# An antibody against a bacterial MbtH-like protein

A glutamate on a helix sits at the heart of today's site, where the starting antibody meets it with both charged and nonpolar side chains. Our target is a bacterial MbtH-like domain-containing protein, and our binder is an antibody Fv. Every structure and every shift in binding you will hear about comes from computation, not measurement.

Here is the target: MDELEDRRLYHVVVNDEEQYSIWADGSEIPAGWRTAGFTGDRAACLAHIEQVWTDLRPRSLREWAASNA

And here is the starting antibody: VH: EVQLVESGGGLVQPGGSLRLSCAASGFTFSEYFMSWVRQAPGKGLEWVSLIRMLTGNTYYADSVKGRFTISRDNSKNTLYLQMNSLRAEDTAVYYCARLGYVGLKLGMDVWGQGTLVTVSS VL: DIQMTQSPSSLSASVGDRVTITCQASQDIGSYLNWYQQKPGKAPKLLIYDATSLHTGVPSRFSGSGSGTDFTFTISSLQPEDIATYYCQQGDPSGTTFGQGTKVEIK

Computed backbone of the complex, before any changes:
Amino acid sequence: MDELEDRRLYHVVVNDEEQYSIWADGSEIPAGWRTAGFTGDRAACLAHIEQVWTDLRPRSLREWAASNA
Amino acid sequence: EVQLVESGGGLVQPGGSLRLSCAASGFTFSEYFMSWVRQAPGKGLEWVSLIRMLTGNTYYADSVKGRFTISRDNSKNTLYLQMNSLRAEDTAVYYCARLGYVGLKLGMDVWGQGTLVTVSS
Amino acid sequence: DIQMTQSPSSLSASVGDRVTITCQASQDIGSYLNWYQQKPGKAPKLLIYDATSLHTGVPSRFSGSGSGTDFTFTISSLQPEDIATYYCQQGDPSGTTFGQGTKVEIK
Repeated sequence: MDELEDRRLYHVVVNDEEQYSIWADGSEIPAGWRTAGFTGDRAACLAHIEQVWTDLRPRSLREWAASNA
Repeated sequence: EVQLVESGGGLVQPGGSLRLSCAASGFTFSEYFMSWVRQAPGKGLEWVSLIRMLTGNTYYADSVKGRFTISRDNSKNTLYLQMNSLRAEDTAVYYCARLGYVGLKLGMDVWGQGTLVTVSS
Repeated sequence: DIQMTQSPSSLSASVGDRVTITCQASQDIGSYLNWYQQKPGKAPKLLIYDATSLHTGVPSRFSGSGSGTDFTFTISSLQPEDIATYYCQQGDPSGTTFGQGTKVEIK
């Protein structure tokens, strides 16, 4: 049931390319990822990602595009 | 288990409209970006559109901007593509695809079987 | 837009051969490149993401390398089930593009 997952805590995680995901509290965060400083239920974490991840391009691509524009 | 199933393809005249659907199952649909990719007969893959996890932000290939509209209904686990002002060059098999779980996998890791759209007089 | 050019357009090789496909981007895309396999009459399957990372369940005979503008996809020992067309893709989700494909056949 989605209700049990809705009460579970998640961390918003971010990688060096400034891409975002969620990760369940209590699980080891995968290599290359770190907390983004937001914790909440699943819906809150996804809503947070929609607010903060506005440019979907990986950071390295944004930097190359800016250098070559 | 994880499955995407497209429907709504068919024969349509130039200038016509068609709506494609993609039913998702076996995963939490609202956690994934969704995309449409097409393939003209005997040709390569062409990206068409992307929609973010929650409704709002959408992205289109230049070849379809202003004519096609991607949308999703997370309560029905369904992705849509509204295609207007269809042209002969829109003839293709249309695939829906799931992008890998936000940021953890960066590719289109699940694809449907495709639905054929034929635009012909 | 970023154009992706694959070479060769097609190739024939024997079972057990090493197969190499190249993909060139029209601008520097870092490591943000994916590889797909499409068997005749089927939907594509993701093989490699982020230039070098194997997708879950993909056999280890498949590999990818490169960064910037020049990328390589390798099948270390071609198997009969590897008959397919292979596509590279620059992986910007907001404006992605595919290479034109490379058809791989067995002699």

Numbering runs sequentially along each chain. That glutamate is the target's Glu50, and it forms a salt bridge with heavy-chain Arg52. Nearby, heavy-chain Glu31 pairs with target Arg42, while both chains gather around target Leu56. We compare each trial with the best design so far, which we call the parent sequence.

## Light-chain Asp28 to Arg and Gly95 to Asn

We begin at the edge. Asp28, in CDR-L1, grazes target Leu61, while Gly95, in CDR-L3, has no stable contact.

The pair outperforms the start in silico and becomes the parent sequence. Arg28 makes a backbone hydrogen bond with target Ser60, and Asn95 stays clear. Some light-chain contacts fade, but CDR-H3 gains hydrogen bonds with target Ser21 and Ile22. Better seating of that loop may explain the gain, though we cannot credit either replacement alone.

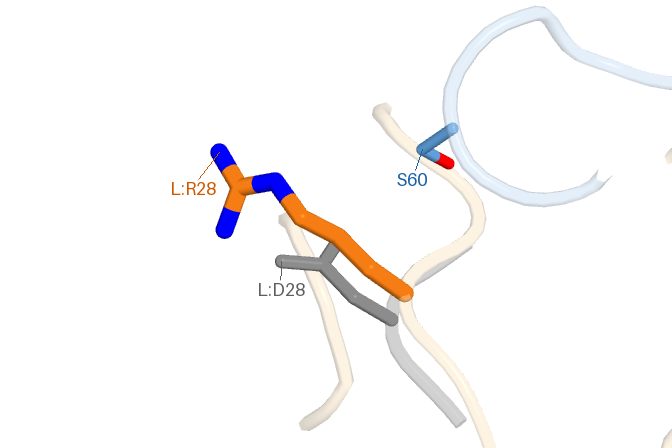
Light-chain Asp28 to Arg near target Ser60, with the old side chain gray, the new one orange and the target blue. Each close-up shows one of several predicted models, with close polar atoms joined by dashes; only those that persist from model to model count as bonds in the text.

## Heavy-chain Leu106 to Gly

Leu106, in CDR-H3, only brushes target Gln19.

This variant underperforms badly in silico, and no reliable pose emerges. So faint a contact hardly explains that. Perhaps the leucine supports the loop's shape, which flexible glycine cannot.

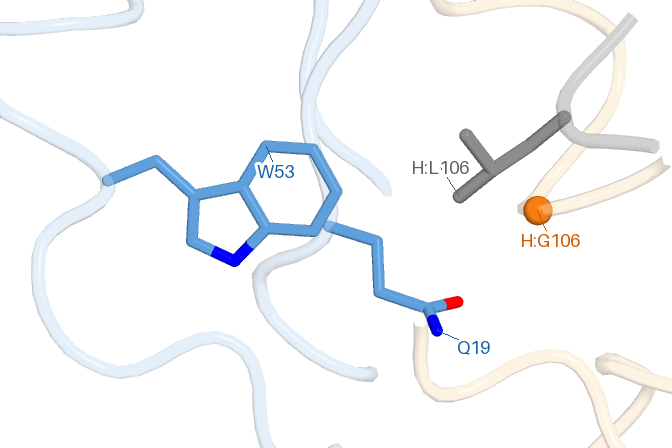
Heavy-chain Leu106 to Gly, overlaid on the earlier pose, with target Gln19 and Trp53.

## Heavy-chain Tyr101 to Phe and Lys105 to Leu

Staying in CDR-H3, Tyr101 lies against target Leu46 and Ile49 and makes a backbone hydrogen bond with Ser21. Lys105 has no lasting partner.

In silico, this combination outperforms the parent sequence, so we keep both. Phe101 retains the Ser21 bond, adds a backbone bond with target Ile22, and rests against Leu46 and Trp53. Leu105 just reaches Ser21. Shedding a hydroxyl and a charge plausibly suits this largely hydrophobic surface, although their shares are unknown.

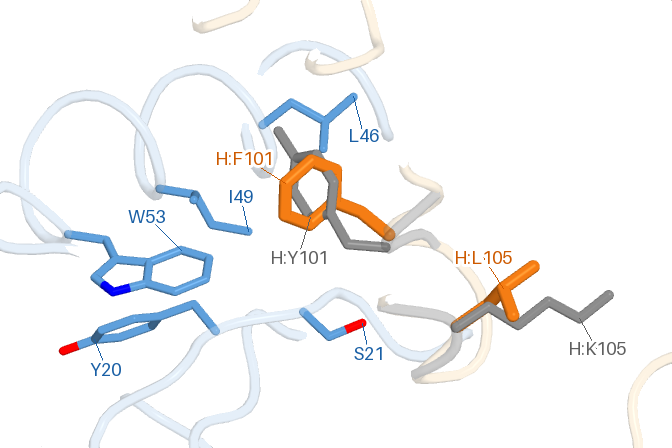
Heavy-chain Tyr101 to Phe and Lys105 to Leu, with target Tyr20, Ser21, Leu46, Ile49 and Trp53.

## Heavy-chain Phe33 to Met and Arg52 to Leu

Phe33, in CDR-H1, leans on target Leu56. Arg52, in CDR-H2, touches Leu56 too, pairs with Glu50 and hydrogen-bonds to the backbone of Trp53.

The result underperforms by a wide margin in silico, with no dependable pose. Leucine can supply neither of arginine's polar interactions, a likely cause, but losing the aromatic ring may also matter.

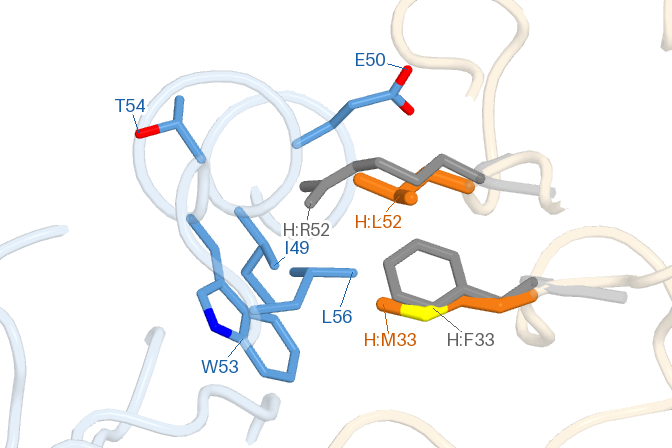
Heavy-chain Phe33 to Met and Arg52 to Leu, with target Glu50, Trp53 and Leu56.

## Light-chain Gly91 to Tyr and Ser94 to Val

Over in CDR-L3, Gly91 makes a backbone hydrogen bond with target Gln19, and Ser94 sits against Leu56.

Here the variant heavily underperforms the parent sequence in silico. Val94 contacts target Leu56 and Arg57, but Tyr91 merely skims Gln19 and Pro58. The hydrogen bond is gone, and light-chain Tyr32 loses Gln19 too. A large ring may not fit where glycine sat, though valine could share the blame.

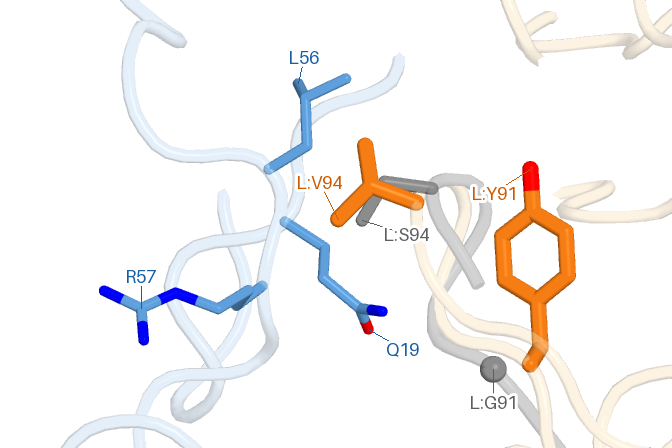
Light-chain Gly91 to Tyr and Ser94 to Val, with target Gln19, Leu56 and Arg57.

## Heavy-chain Leu104 to Ser and light-chain Arg28 to Pro

Leu104, in CDR-H3, nestles against target Trp23, Pro30 and Trp33, with a backbone hydrogen bond to Ser21. Arg28 has its bond to target Ser60.

The two designs come out about level in silico, and the parent sequence stays. Yet Ser104 holds no contact, Pro28 only grazes target Ser60 and Trp64, and CDR-H3 loses its backbone bonds to Ile22. The contacts do not explain why this costs so little.

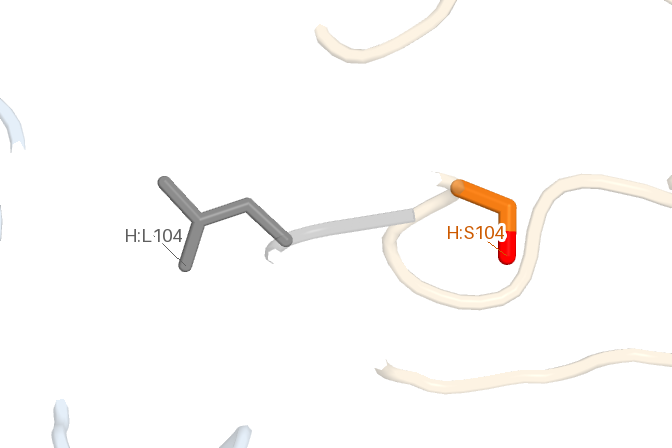
Heavy-chain Leu104 to Ser, with the old binder overlaid on the new pose.

## Heavy-chain Met53 to Gly and light-chain Asp92 to Tyr

Met53, in CDR-H2, lies across target Leu46 and Glu50. Asp92, in CDR-L3, meets target Arg57 and Pro58.

Together, these replacements underperform sharply in silico. Gly53 scarcely reaches Glu50, and Tyr92 keeps only Pro58. We remove both hydrophobic cover from the helix and a negative charge beside an arginine, and either could account for the drop.

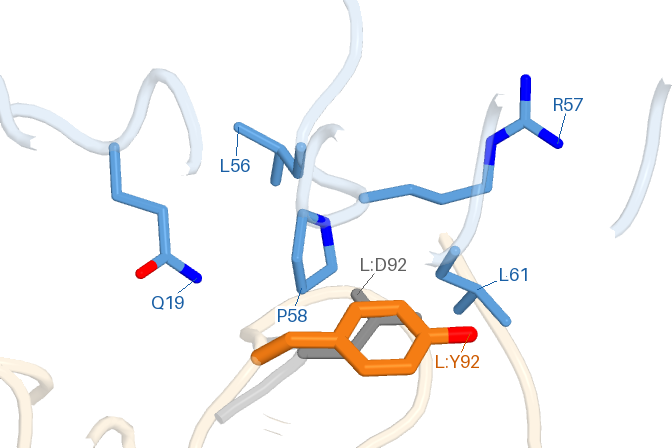
Light-chain Asp92 to Tyr, with target Gln19, Leu56, Arg57, Pro58 and Leu61.

## Heavy-chain Gly107 to Ile

Gly107, in CDR-H3, makes no consistent contact with the target.

This single replacement outperforms the parent sequence in silico, and we carry it forward. Ile107 makes no stable contact either, but its surroundings shift. Heavy-chain Met53 gains a backbone hydrogen bond with target Glu50, heavy-chain Leu104 settles against Ser21, and light-chain Tyr32 regains Pro58. Heavy-chain Phe101 gives up its backbone bonds. The benefit looks indirect, perhaps because replacing glycine restrains the loop.

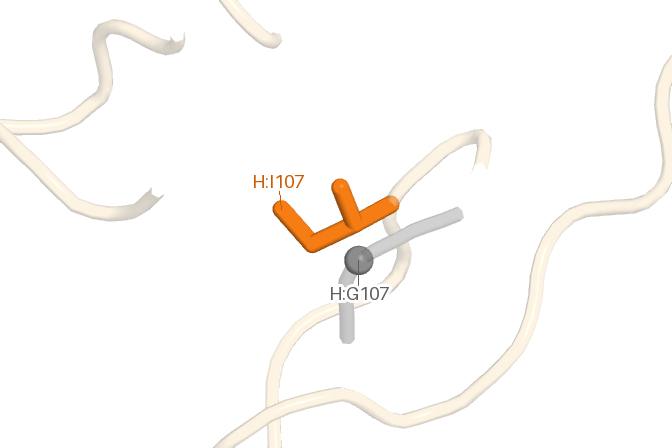
Heavy-chain Gly107 to Ile in close-up.

## Heavy-chain Thr55 to Ser

Thr55, in CDR-H2, touches target Glu50 and makes a backbone hydrogen bond with it.

In silico, little changes, so threonine stays. Ser55 has no persistent contact here, which suggests that this position contributes little.

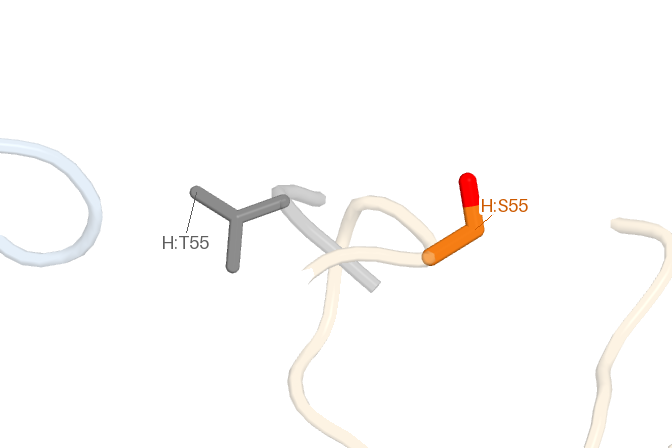
Heavy-chain Thr55 to Ser, with the old binder laid onto the new pose.

## Heavy-chain Thr55 to Ser and Thr58 to Ala

Now the replacement beside target Glu50 comes with one at Thr58, a CDR-H2 residue without a stable contact.

The variant matches the parent sequence in silico and is set aside. Neither new residue engages the target, though heavy-chain Phe101 picks up Leu46. Both threonines appear replaceable.

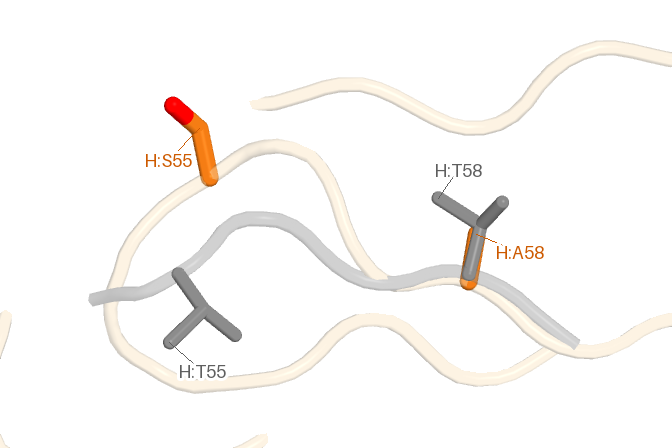
Heavy-chain Thr55 to Ser and Thr58 to Ala, with the old binder overlaid on the new pose.

## Heavy-chain Thr55 to Ser and light-chain Arg28 to Asp

Thr55 again starts against target Glu50, while Arg28 has no regular partner in the current parent sequence.

We get a near tie in silico and adopt neither. Ser55 keeps the backbone bond to Glu50 this time, and Asp28 stays clear. Since reversing the charge matters so little, arginine seems unnecessary in this setting.

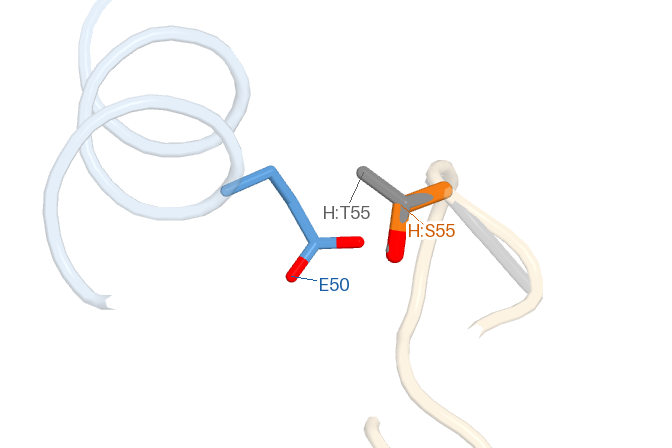
Heavy-chain Thr55 to Ser, with target Glu50.

## Light-chain Arg28 to Asp and Gly30 to Leu

Neither of these CDR-L1 residues holds on to the target.

Performance in silico is essentially unchanged, as is the parent sequence. Asp28 brushes target Leu61, and Leu30 reaches Glu17. A leucine against a charged side chain probably offers little hydrophobic reward.

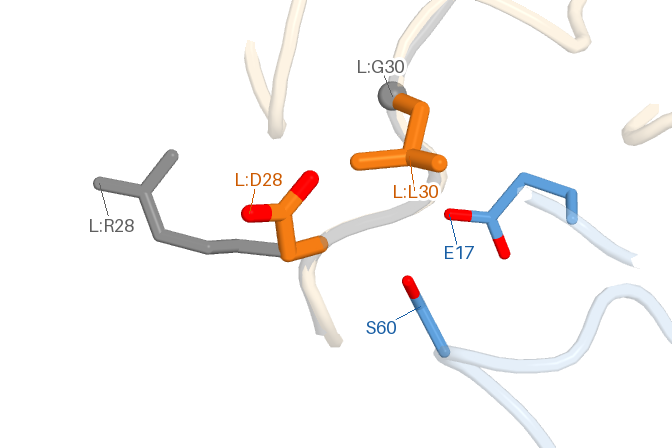
Light-chain Arg28 to Asp and Gly30 to Leu, with target Glu17 and Ser60.

## Heavy-chain Thr55 to Ser and light-chain Gly30 to Leu

This trial pairs Thr55, which touches target Glu50, with the unengaged Gly30.

The variant keeps pace in silico without displacing the parent sequence. Ser55 retains the backbone bond, Leu30 meets target Glu17, and heavy-chain Phe101 adds Leu46 and Trp53. Extra contacts need not improve predicted binding.

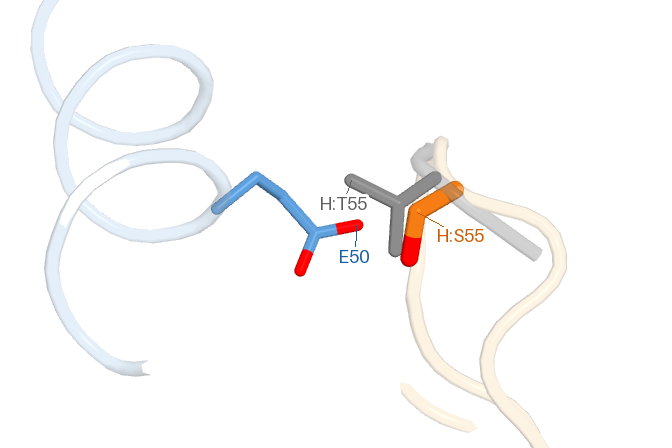
Heavy-chain Thr55 to Ser beside target Glu50.

## Heavy-chain Phe101 to Thr and light-chain Pro93 to Ser

Phe101 currently rests against target Ser21, and Pro93, in CDR-L3, against Leu56.

In silico, the pair underperforms severely, leaving no trustworthy pose. Threonine probably cannot fill the aromatic ring's space, and serine lacks proline's rigidity. We cannot separate the two effects.

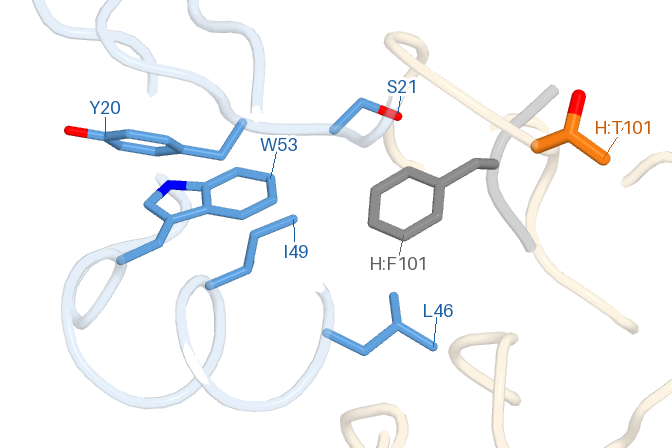
Heavy-chain Phe101 to Thr, with target Tyr20, Ser21, Leu46, Ile49 and Trp53.

## Heavy-chain Thr58 to Ala and Leu99 to Tyr

Neither Thr58 nor Leu99, in CDR-H3, has a firm target contact.

The outcome in silico is about even, so we keep neither replacement. Ala58 and Tyr99 also remain off the target, which may explain the tolerance.

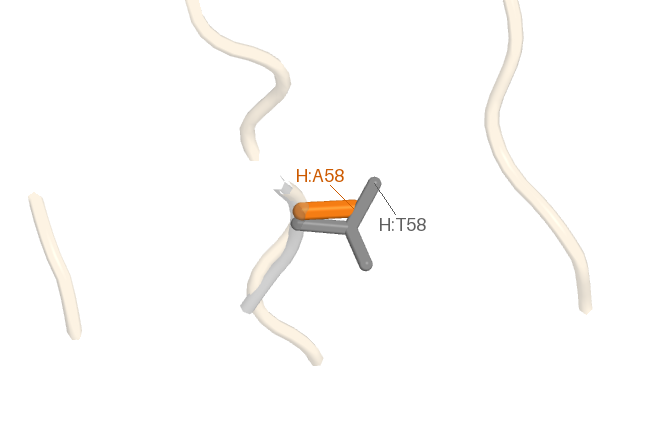
Heavy-chain Thr58 to Ala in close-up.

## Heavy-chain Tyr32 to His and Ile107 to Ala

Tyr32, in CDR-H1, and Ile107 both lack sustained contact with the target.

This design performs comparably in silico, and the parent sequence stands. Neither new residue makes stable contact, and light-chain Tyr32 loses target Pro58. Isoleucine's bulk seems dispensable at position 107.

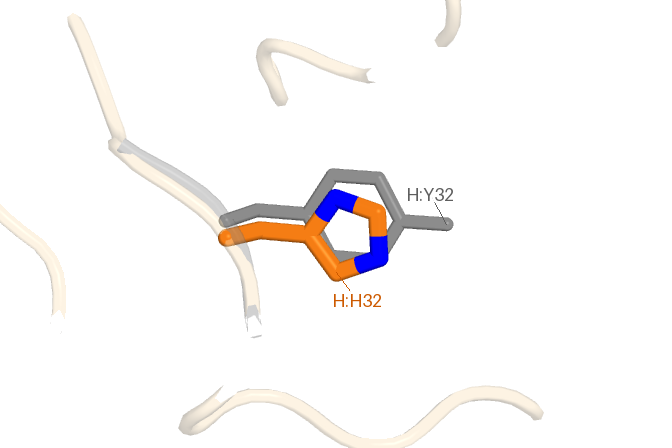
Heavy-chain Tyr32 to His in close-up.

## Heavy-chain Thr58 to Ala and Ile107 to Ala

These two residues, both away from the target, now shrink together.

No clear difference appears in silico, and neither replacement is kept. The alanines stay clear, while heavy-chain Phe101 gains target Leu46, Ile49 and Trp53, and the light chain loses contacts with Pro58, Leu61 and Trp64. These shifts may cancel. Again, even a small side chain seems enough at 107.

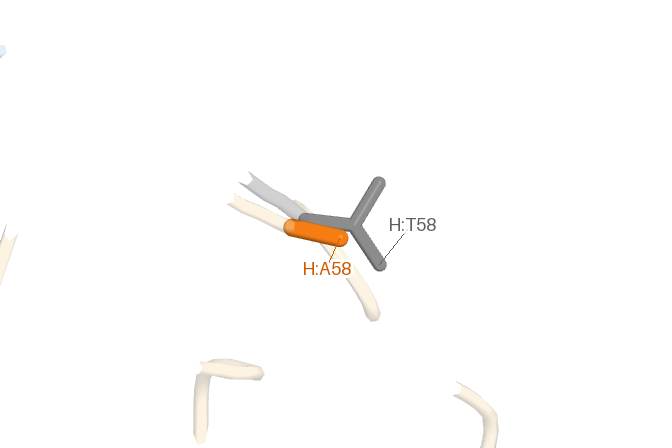
A close view of heavy-chain Thr58 to Ala.

## What this target wants

The best design carries light-chain Asp28 to Arg and Gly95 to Asn, plus heavy-chain Tyr101 to Phe, Lys105 to Leu and Gly107 to Ile. It far outperforms the start in silico, with a confidently predicted interface.

Here is its sequence: VH: EVQLVESGGGLVQPGGSLRLSCAASGFTFSEYFMSWVRQAPGKGLEWVSLIRMLTGNTYYADSVKGRFTISRDNSKNTLYLQMNSLRAEDTAVYYCARLGFVGLLLIMDVWGQGTLVTVSS VL: DIQMTQSPSSLSASVGDRVTITCQASQRIGSYLNWYQQKPGKAPKLLIYDATSLHTGVPSRFSGSGSGTDFTFTISSLQPEDIATYYCQQGDPSNTTFGQGTKVEIK

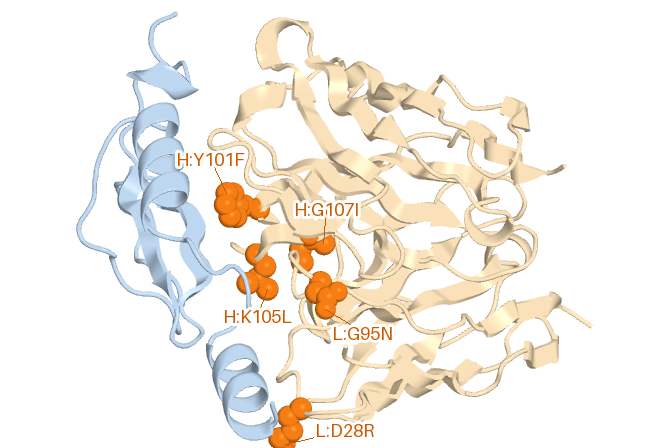
The final complex, with the target pale blue, the binder pale orange and side chains that differ from the start as orange spheres.

On the heavy chain, the predictions favor Arg52 facing target Glu50, hydrophobic Met53 over Leu46, and aromatic Phe33 against Leu56. The Glu31 salt bridge with target Arg42 persists but is untested. In CDR-H3, they favor an aromatic at 101, leucine at 105 and 106, now against target Trp33 and Trp53 respectively, and a side chain at 107.

On the light chain, they favor small Gly91, acidic Asp92 beside target Arg57, and Pro93 and Ser94 against Leu56. Most of this evidence comes from paired replacements, so individual roles remain inferences. Heavy-chain 32, 55, 58, 99 and even 104 tolerate the changes tried, as do light-chain 28 and 30.

The predictions argue against glycine at heavy-chain 106 or 107, against stripping the side chains that face the Glu50 helix, and against crowding CDR-L3 with large rings.